# Shaping a minibinder for alpha-acetolactate decarboxylase

The target is alpha-acetolactate decarboxylase from Bacteroidota, and the sequence used here may be just one domain of it.

Target sequence: MINYKSIAIGLFSTLLFNTGSTAQTSTGEVKVSGAMKNVMRKGELSGTIHLDTIQNKKHLYGLGPVEYLKGEILILDGRSYVSAVKRDGSIQVAETYDVKAPFLVYSNTENWKAYKLPERIKTAKQLEAYIDEIRKNHQRPFAFKLEGTFAQVNFHIQNLPDGAVVKEPNDAHKGQGKYERTNVSGTIVGFFSTEHQSIFTHHDSYIHMHFINSDRTEMGHIDDLILDGKSKVKIYMPGK

The binder is a helical minibinder of 70 residues.

Starting sequence: SEEERLEAAKRRLFARLVRQLREAGLNPEDKKRGDQLLYRAQDEQDDSPDVEAVFRKYQAQLEEIAAANQ

In silico complex, binder last:
């Protein structure tokens, strides 16, 4: 394969052009740093990636915990949000790339195809099965997102005490902020894979989802989701 | 690379065990037993030169749980 780079410099140079191959730019490859199993079962809590080192932030989507399990990360269309639990138990959200994650799943997705979510889809497990079916002939993994008003979102923010040791998943739950919201508007960013259990999905799941509310003041990892007749939700999946 | 191909093979074989457990229709107690088998399978895959033998061992153990539920 011949690789060419265009250089926008006013000096004479050896310019190489891509004459026989053009990269497709509609949907970026899903990338992964670290693995959930290393964090949750081996206690490897330090960051494997500093988010500000991601070169292409345009249309970037991603999620993971903050290093040392001190919060959650959600990247929404090139904007990186970090949530933390304050001493009084309330939520702080900051927009920043100055954060490290012990594992992170991310991709650049510019073009989205919107679907109205069928009314029969009421739970996260039903949502998972729906995505699996309608995308059965597409490359995996991939990002997806939901936007609208959700009947109920239960989420948590990791808040592991300083010096705590993690040897199994239950150890990681110490100190968590746990929150339940009803009739809440916002965005869910998710990643789907049937082959990344314990890497970026739980061992018995194909999806990993983080929620952020419309005013960007609350964000965390989804534990439970209810999409009943009160929900007005669209699902977005990568376009061709 | 050879390392990347090995990791991909581990993921695919583990994913087959996950699918088997999800499709077995187990009651909550036996689902819990199956989940513990999945943790052990993943750990053993990381320590074994024969990842397919690990898969077949745990595939059989999941089948035993499913058979006992019938």
């Amino acid at each position: 394969m011949i690789n060419y780079k265009s250089i926008a410099i006013g000096l004479f140079s050896t310019l190489l052009f891509n004459t026989g191959s053009t990269a497709q730019t509609s949907t970026g490859e899903v990338k992964v740093s670290g693995a959930m199993k290393n964090v949750m079962r081996k206690g490897e809590l330090s960051g494997t990636i500093h988010l500000d080192t991601i070169q292409n932030k345009k249309h970037l989507y991603g999620l993971g915990p903050v290093e040392y399990l001190k919060g959650e990360i959600l990247i929404l269309d090139g904007r990186s949000y970090v949530s933390a639990v304050k001493r009084d138990g309330s939520i702080q959200v900051a927009e920043t790339y100055d954060v490290k994650a012990p594992f992170l799943v991310y991709s650049n997705t510019e073009n989205w195809k919107a679907y109205k979510l069928p009314e029969r889809i009421k739970t996260a497990k039903q949502l998972e099965a729906y995505i699996d079916e309608i995308r059965k002939n597409h490359q995996r993994p991939f990002a997806f997102k939901l936007e609208g008003t959700f009947a109920q979102v239960n989420f948590h923010i990791q808040n592991l005490p300083d010096g705590a040791v993690v040897k199994e998943p239950n150890d990681a739950h110490k100190g968590q902020g746990k929150y339940e919201r009803t009739n809440v508007s916002g965005t869910i960013v998710g990643f789907f894979s049937t082959e990344h259990q314990s890497i970026f999905t739980h061992h018995d799941s194909y999806i990993h989802m983080h929620f952020i509310n419309s005013d960007r003041t609350e964000m965390g990892h989804i534990d439970d989701l209810i999409l009943d007749g009160k929900s007005k939700v669209k699902i977005y999946m990568p376009g061709k | 690379s050879e390392e990347e191909r090995l990791e991909a093979a581990k993921r695919r074989l583990f994913a087959r065990l996950v699918r088997q457990l999800r499709e077995a229709g187990l009651n909550p107690e036996d689902k819990k037993r199956g989940d513990q088998l999945l943790y052990r399978a993943q750990d053993e895959q990381d320590d074994s030169p024969d990842v397919e033998a690990v898969f077949r061992k745990y595939q059989a153990q999941l089948e035993e749980i499913a058979a006992a539920n019938q």

The site on the target centers on loop residues Thr194 to Ile199 and His203 to Tyr206. Target helices add Glu128, Pro169 and a basic patch of Lys37, Arg41 and Lys42.

All structures here are computed, and all binding outcomes are predictions rather than measurements. Each variant makes several replacements in the baseline, the best binder so far, and is compared with it.

## Helix 2 and the edges of the site

Should we expect serine in place of Ala15, alanine in place of Glu29, glutamate in place of Asp35 and isoleucine in place of Gln42 to boost binding?

Result: No, expect a decline. On helix 2, Ile42 still touches target Lys37 but cannot make glutamine's hydrogen bonds to target Arg41 and Ser198. Position 35 loses its hydrogen bond to target His203, and binder Lys31 its salt bridge to target Asp204. These polar losses may explain the drop.

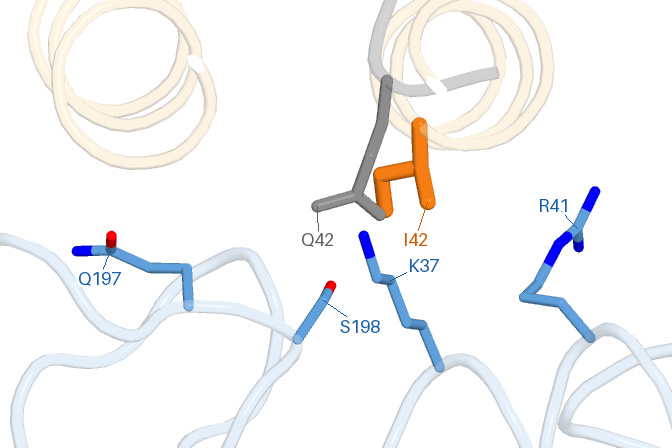
Isoleucine in place of Gln42, with the old side chain gray, the new one orange, and target Lys37, Arg41, Gln197 and Ser198 blue. These views use one predicted model apiece and draw its polar contacts as dashes; the text goes by what most predictions agree on, which may be fewer bonds.

Will leucine in place of Phe14, tyrosine in place of Asp35 and leucine in place of Asp43 let the binder engage the target more strongly?

Result: No, far less strongly, by prediction. Leu43 gives up a salt bridge to target Arg41, and bulky Tyr35 rests against target His203 without aspartate's hydrogen bond. The binder's Lys31 salt bridge and Tyr39 hydrogen bond also disappear.

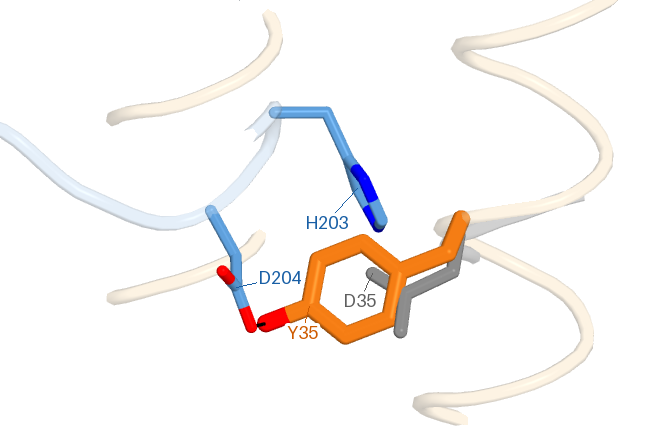
Tyrosine in place of Asp35, beside target His203 and Asp204.

What do tyrosine in place of Arg22, methionine in place of Gln42 and tyrosine in place of Asp46 do to affinity?

Result: They lower predicted affinity sharply. In the baseline, binder Arg22 pairs with target Glu128, and binder Asp46 with target Lys37. Neutral tyrosines cannot form those salt bridges, a plausible cause, though the new complex is too uncertain to inspect.

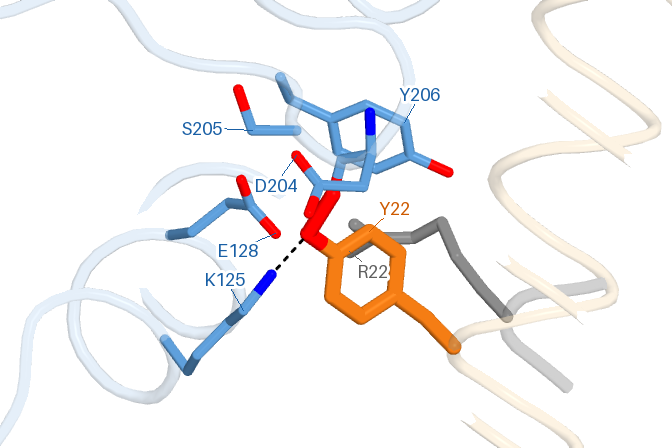
Tyrosine in place of Arg22, with target Glu128, Asp204 and Tyr206.

## Around target Glu195 and Gln197

Assume glycine in place of Ala15, proline in place of Ala60 and leucine in place of Ile65. Is binding predicted to drop?

Result: No, it is predicted to rise, and this variant becomes the baseline. Ala15 lies against target Glu195, whereas Gly15 only grazes target Thr194 and Gln197, and binder Arg12 now reaches Glu195. Losing the methyl group may let helix 1 settle against the loop. The other replacements, on helix 3, make no lasting target contact but could contribute indirectly.

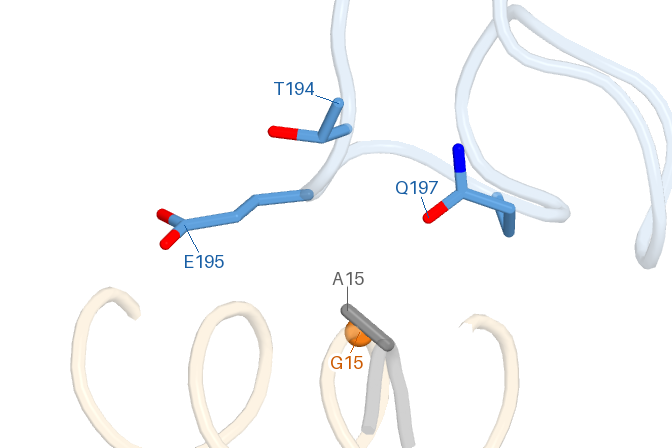
Glycine in place of Ala15, near target Thr194, Glu195 and Gln197.

Should we expect a boost from arginine in place of Lys31, alanine in place of Gly34, phenylalanine in place of Gln42 and serine in place of Asp47?

Result: No, expect a steep decline. The baseline's Gln42 hydrogen bonds to target Arg41, Ser198 and the backbone of Gln197. A phenyl ring offers no such bonds and may crowd this polar spot, although the variant cannot be placed reliably.

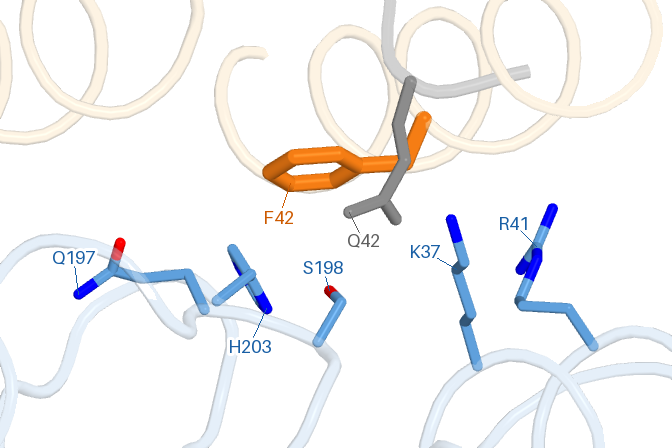
Phenylalanine in place of Gln42, with target Lys37, Arg41, Gln197 and Ser198.

## The charged flanks

Will leucine in place of Arg19, lysine in place of Arg22 and arginine in place of Gln42 strengthen binding?

Result: No, predicted binding is much weaker, with no dependable arrangement on the target. Binder Arg22 links target Glu128, Tyr206 and the backbone of Asp204, and lysine keeps the charge without arginine's broad hydrogen-bonding head. Binder Arg42 would also bring positive charge to the target's basic patch.

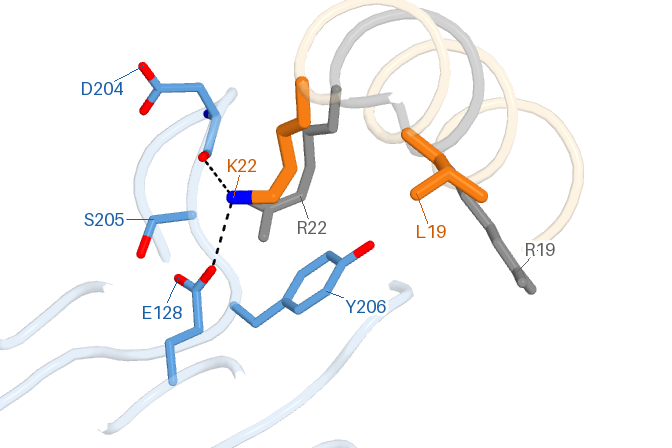
Lysine in place of Arg22 and leucine in place of Arg19, with target Glu128, Asp204 and Tyr206.

What happens to affinity with leucine in place of Arg12, glutamate in place of Arg19 and glycine in place of Asp46?

Result: Computed affinity falls a long way. The baseline's Asp46 forms salt bridges with target Lys37 and Lys42. Glycine removes that charge and may loosen helix 2, but the new contacts are unresolved.

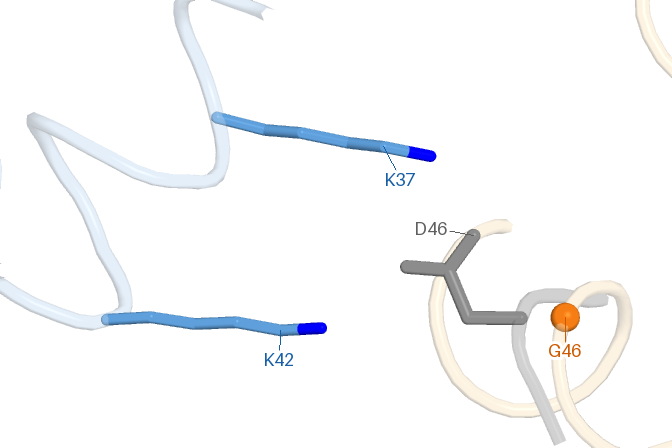
Glycine in place of Asp46, with target Lys37 and Lys42.

## Facing target His203 and Asp204

Assume serine in place of Phe14, lysine in place of Arg22, methionine in place of Lys31 and glutamate in place of Asp35. Is binding predicted to drop?

Result: Yes, heavily, and no trustworthy complex emerges. Methionine cannot keep Lys31's salt bridge to target Asp204, and serine lacks the ring that Phe14 lays against target Gln197. Any of the replacements could share the blame.

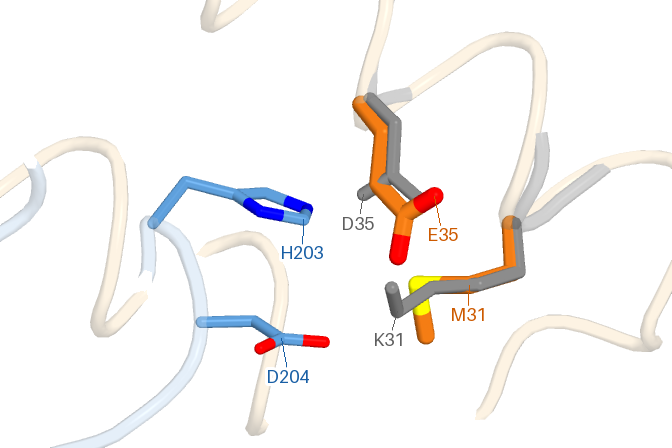
Glutamate in place of Asp35 and methionine in place of Lys31, overlaid on the baseline's pose by target His203 and Asp204.

Should we expect tighter binding from methionine in place of Arg12, threonine in place of Val18, serine in place of Asp35 and glutamine in place of Asp46?

Result: No, expect a decline. Ser35 keeps the hydrogen bond to target His203, which Thr18 now touches too. But Gln46 trades salt bridges for a hydrogen bond to target Lys42, and binder Lys31 loses its pairing with target Asp204. Weaker charge pairing may outweigh the added packing.

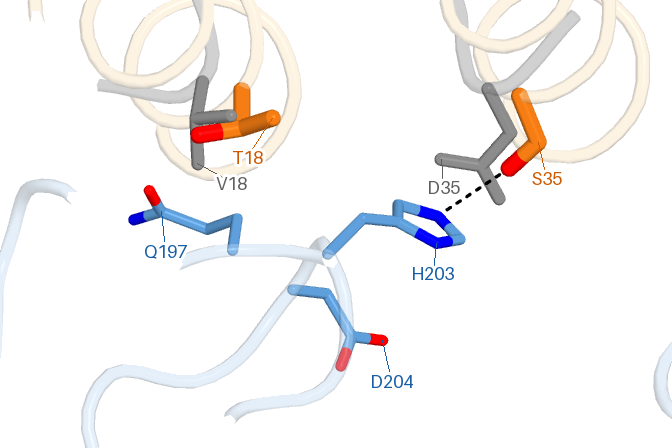
Threonine in place of Val18 and serine in place of Asp35, with target Gln197, His203 and Asp204.

Will the binder hold more strongly with phenylalanine in place of Leu38, leucine in place of Tyr39 and asparagine in place of Asp43?

Result: No, it is expected to hold far less strongly. Tyr39's ring lies against target Arg41 and His203, while Asp43 pairs with that same arginine. Losing both the flat ring and the charge probably hurts, though the variant's position is uncertain.

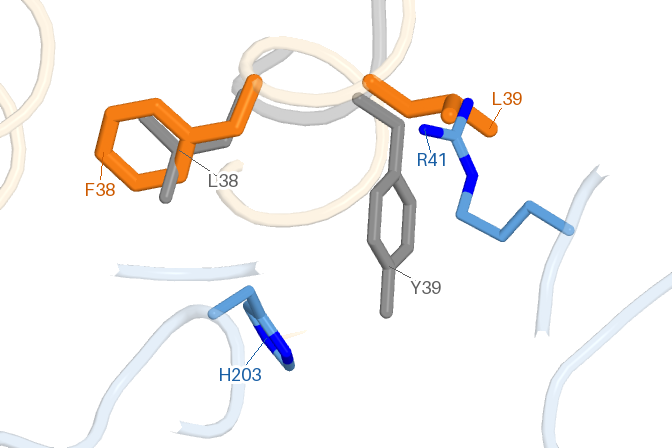
Leucine in place of Tyr39 and phenylalanine in place of Leu38, overlaid on the baseline's pose by target Arg41 and His203.

## Along helix 1

What do glutamate in place of Arg11, tryptophan in place of Phe14, methionine in place of Leu38 and serine in place of Tyr39 do to affinity?

Result: They greatly lower modeled affinity and leave the docking unclear. Binder Arg11 stretches along target Glu195, His196 and Ile199, so glutamate would put one acid beside another. Serine also strips the ring from position 39.

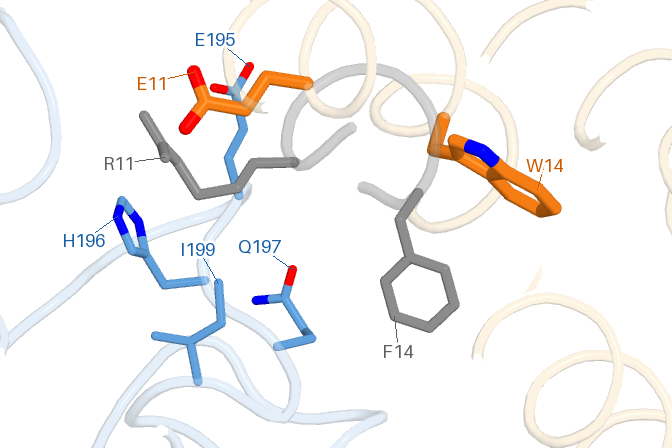
Glutamate in place of Arg11 and tryptophan in place of Phe14, overlaid on the baseline's pose by target Glu195, His196, Gln197 and Ile199.

Assume lysine in place of Arg11, leucine in place of Arg22 and phenylalanine in place of Tyr39. Is binding predicted to fall?

Result: Yes, by a wide margin. Leucine can reproduce neither Arg22's salt bridge to target Glu128 nor its hydrogen bonds. That makes it a natural suspect, but there is no reliable structure to check.

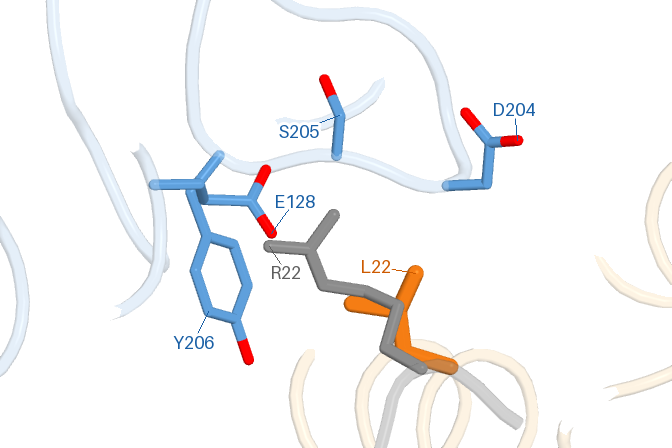
Leucine in place of Arg22, with target Glu128, Asp204 and Tyr206.

Should we expect leucine in place of Gln20, glutamine in place of Arg40, alanine in place of Glu64 and arginine in place of Ala68 to boost binding?

Result: Yes, a boost is predicted, and this variant becomes the baseline. These positions, spread over all three helices, have no steady hold on the target before or after, so contacts do not explain the gain. Helix stability or overall charge might play a part.

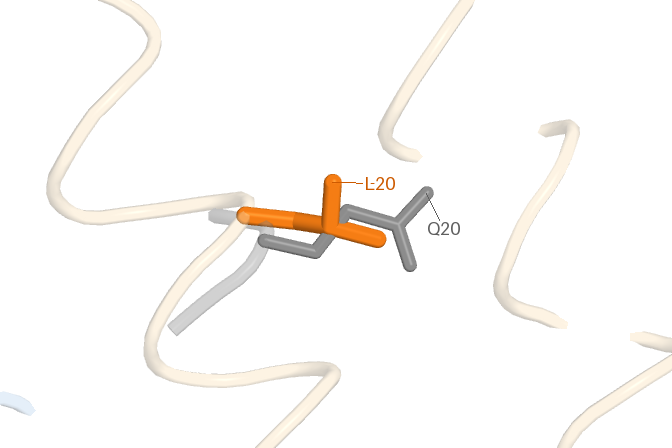
Leucine in place of Gln20, with no target residue close enough to draw.

Will histidine in place of Arg11, alanine in place of Leu21, leucine in place of Asp35 and arginine in place of Gln42 give a stronger grip?

Result: No, the predicted grip is far weaker. Leu35 cannot make aspartate's hydrogen bond to target His203, and histidine has less reach than Arg11 along the target loop. Binder Arg42 may be repelled by the basic patch, though the placement is doubtful.

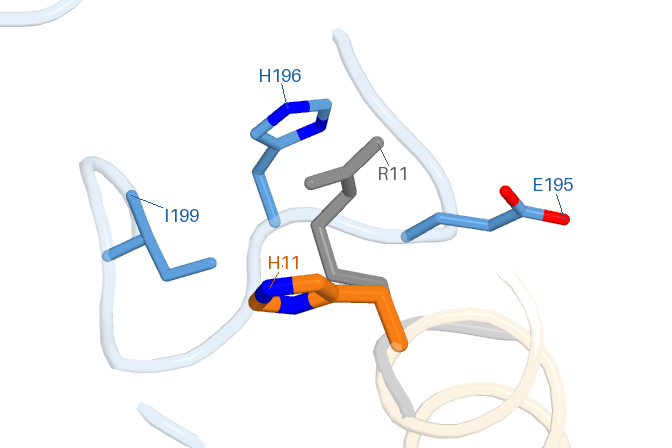
Histidine in place of Arg11, overlaid on the baseline's pose by target Glu195, His196 and Ile199.

## Across both contact helices

How does affinity respond to tyrosine in place of Arg12, tyrosine in place of Lys31 and valine in place of Gln42?

Result: Predicted affinity drops steeply, and the binder finds no convincing seat. Tyr31 lacks the charge to pair with target Asp204, and short, nonpolar valine cannot supply Gln42's hydrogen bonds to target Arg41 and Ser198. Both losses likely matter.

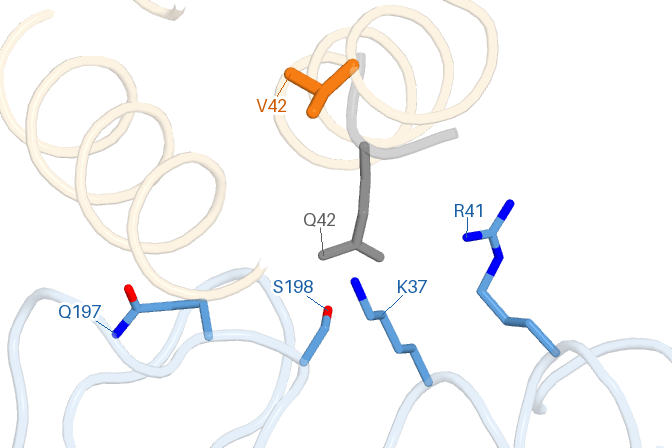
Valine in place of Gln42, overlaid on the baseline's pose by target Lys37, Arg41 and Ser198.

Assume tyrosine in place of Arg12, isoleucine in place of Leu38 and phenylalanine in place of Tyr39. Is binding predicted to drop?

Result: No, it is predicted to stay about level, and the baseline stands. Tyr12 still meets target Glu195, and Ile38 sits against target His203, which leucine only brushes. Phe39 loses the hydrogen bond to that histidine but keeps its packing there and against target Arg41, suggesting that the ring matters more than the hydroxyl. The earlier declines involving Tyr12 or Phe39 probably owe more to their companion replacements.

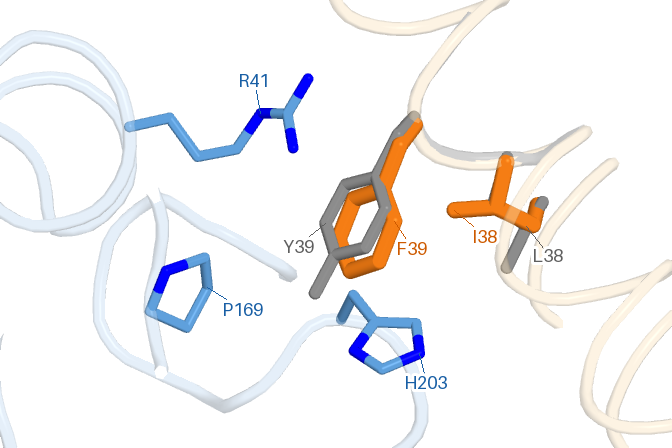
Phenylalanine in place of Tyr39 and isoleucine in place of Leu38, with target Arg41, Pro169 and His203.

What do methionine in place of Phe14, histidine in place of Arg22 and methionine in place of Leu38 do to affinity?

Result: They lower computed affinity greatly. His22 reduces the salt bridge with target Glu128 to a hydrogen bond and misses the backbone of target Asp204. Neither methionine stays in contact, and binder Gln42 loses its bond to target Arg41. A new salt bridge from binder Arg19 to target Asp132 apparently cannot compensate.

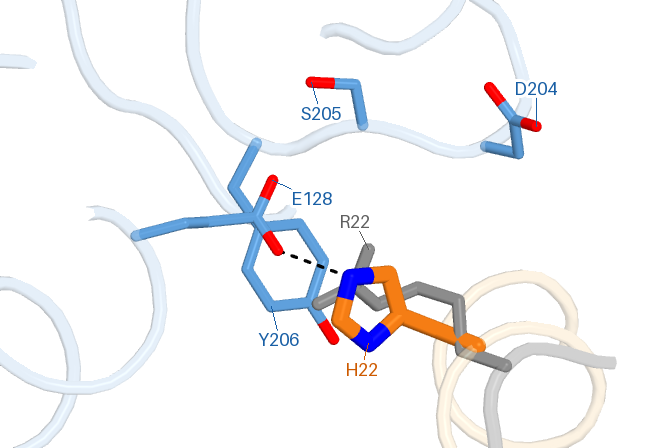
Histidine in place of Arg22, with target Glu128, Asp204 and Tyr206.

## What this target wants

The best design carries Gly15, Leu20, Gln40, Pro60, Ala64, Leu65 and Arg68. It is predicted to bind far better than the start, with a confidently modeled interface.

Final sequence: SEEERLEAAKRRLFGRLVRLLREAGLNPEDKKRGDQLLYQAQDEQDDSPDVEAVFRKYQPQLEALAARNQ

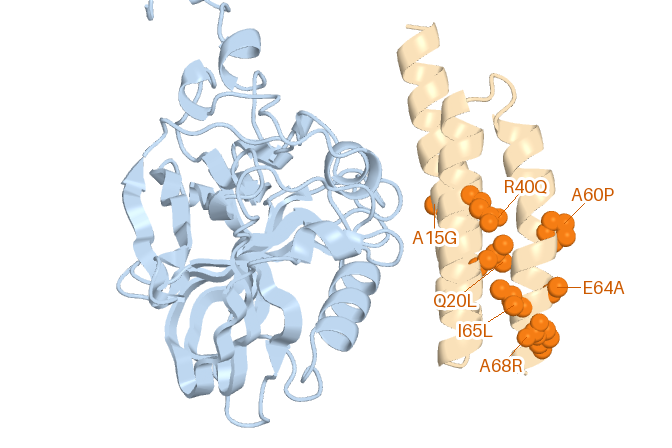
The final complex, with the target pale blue, the binder pale orange and side chains that differ from the start as orange spheres.

Because replacements come in groups, each position's role is an inference. On binder helix 1, the predictions favor arginine at 22 to join target Glu128, Asp204 and Tyr206. They also favor long Arg11 beside target Glu195 and His196, hydrophobic Phe14 and Val18 against target Gln197, and a very small residue at 15.

On helix 2, they favor Lys31 for target Asp204, a short hydrogen-bonding side chain at 35 for target His203, and an aromatic ring at 39. Binder Gln42 supplies neutral hydrogen bonds, while acidic Asp43 and Asp46 complement the basic patch.

Binder positions 12 and 38 appear to allow some variation, and positions away from the interface are worth exploring. The predictions argue against shortening Arg22, putting a nonpolar or positive side chain at binder position 42, and removing the charges that form the salt bridges.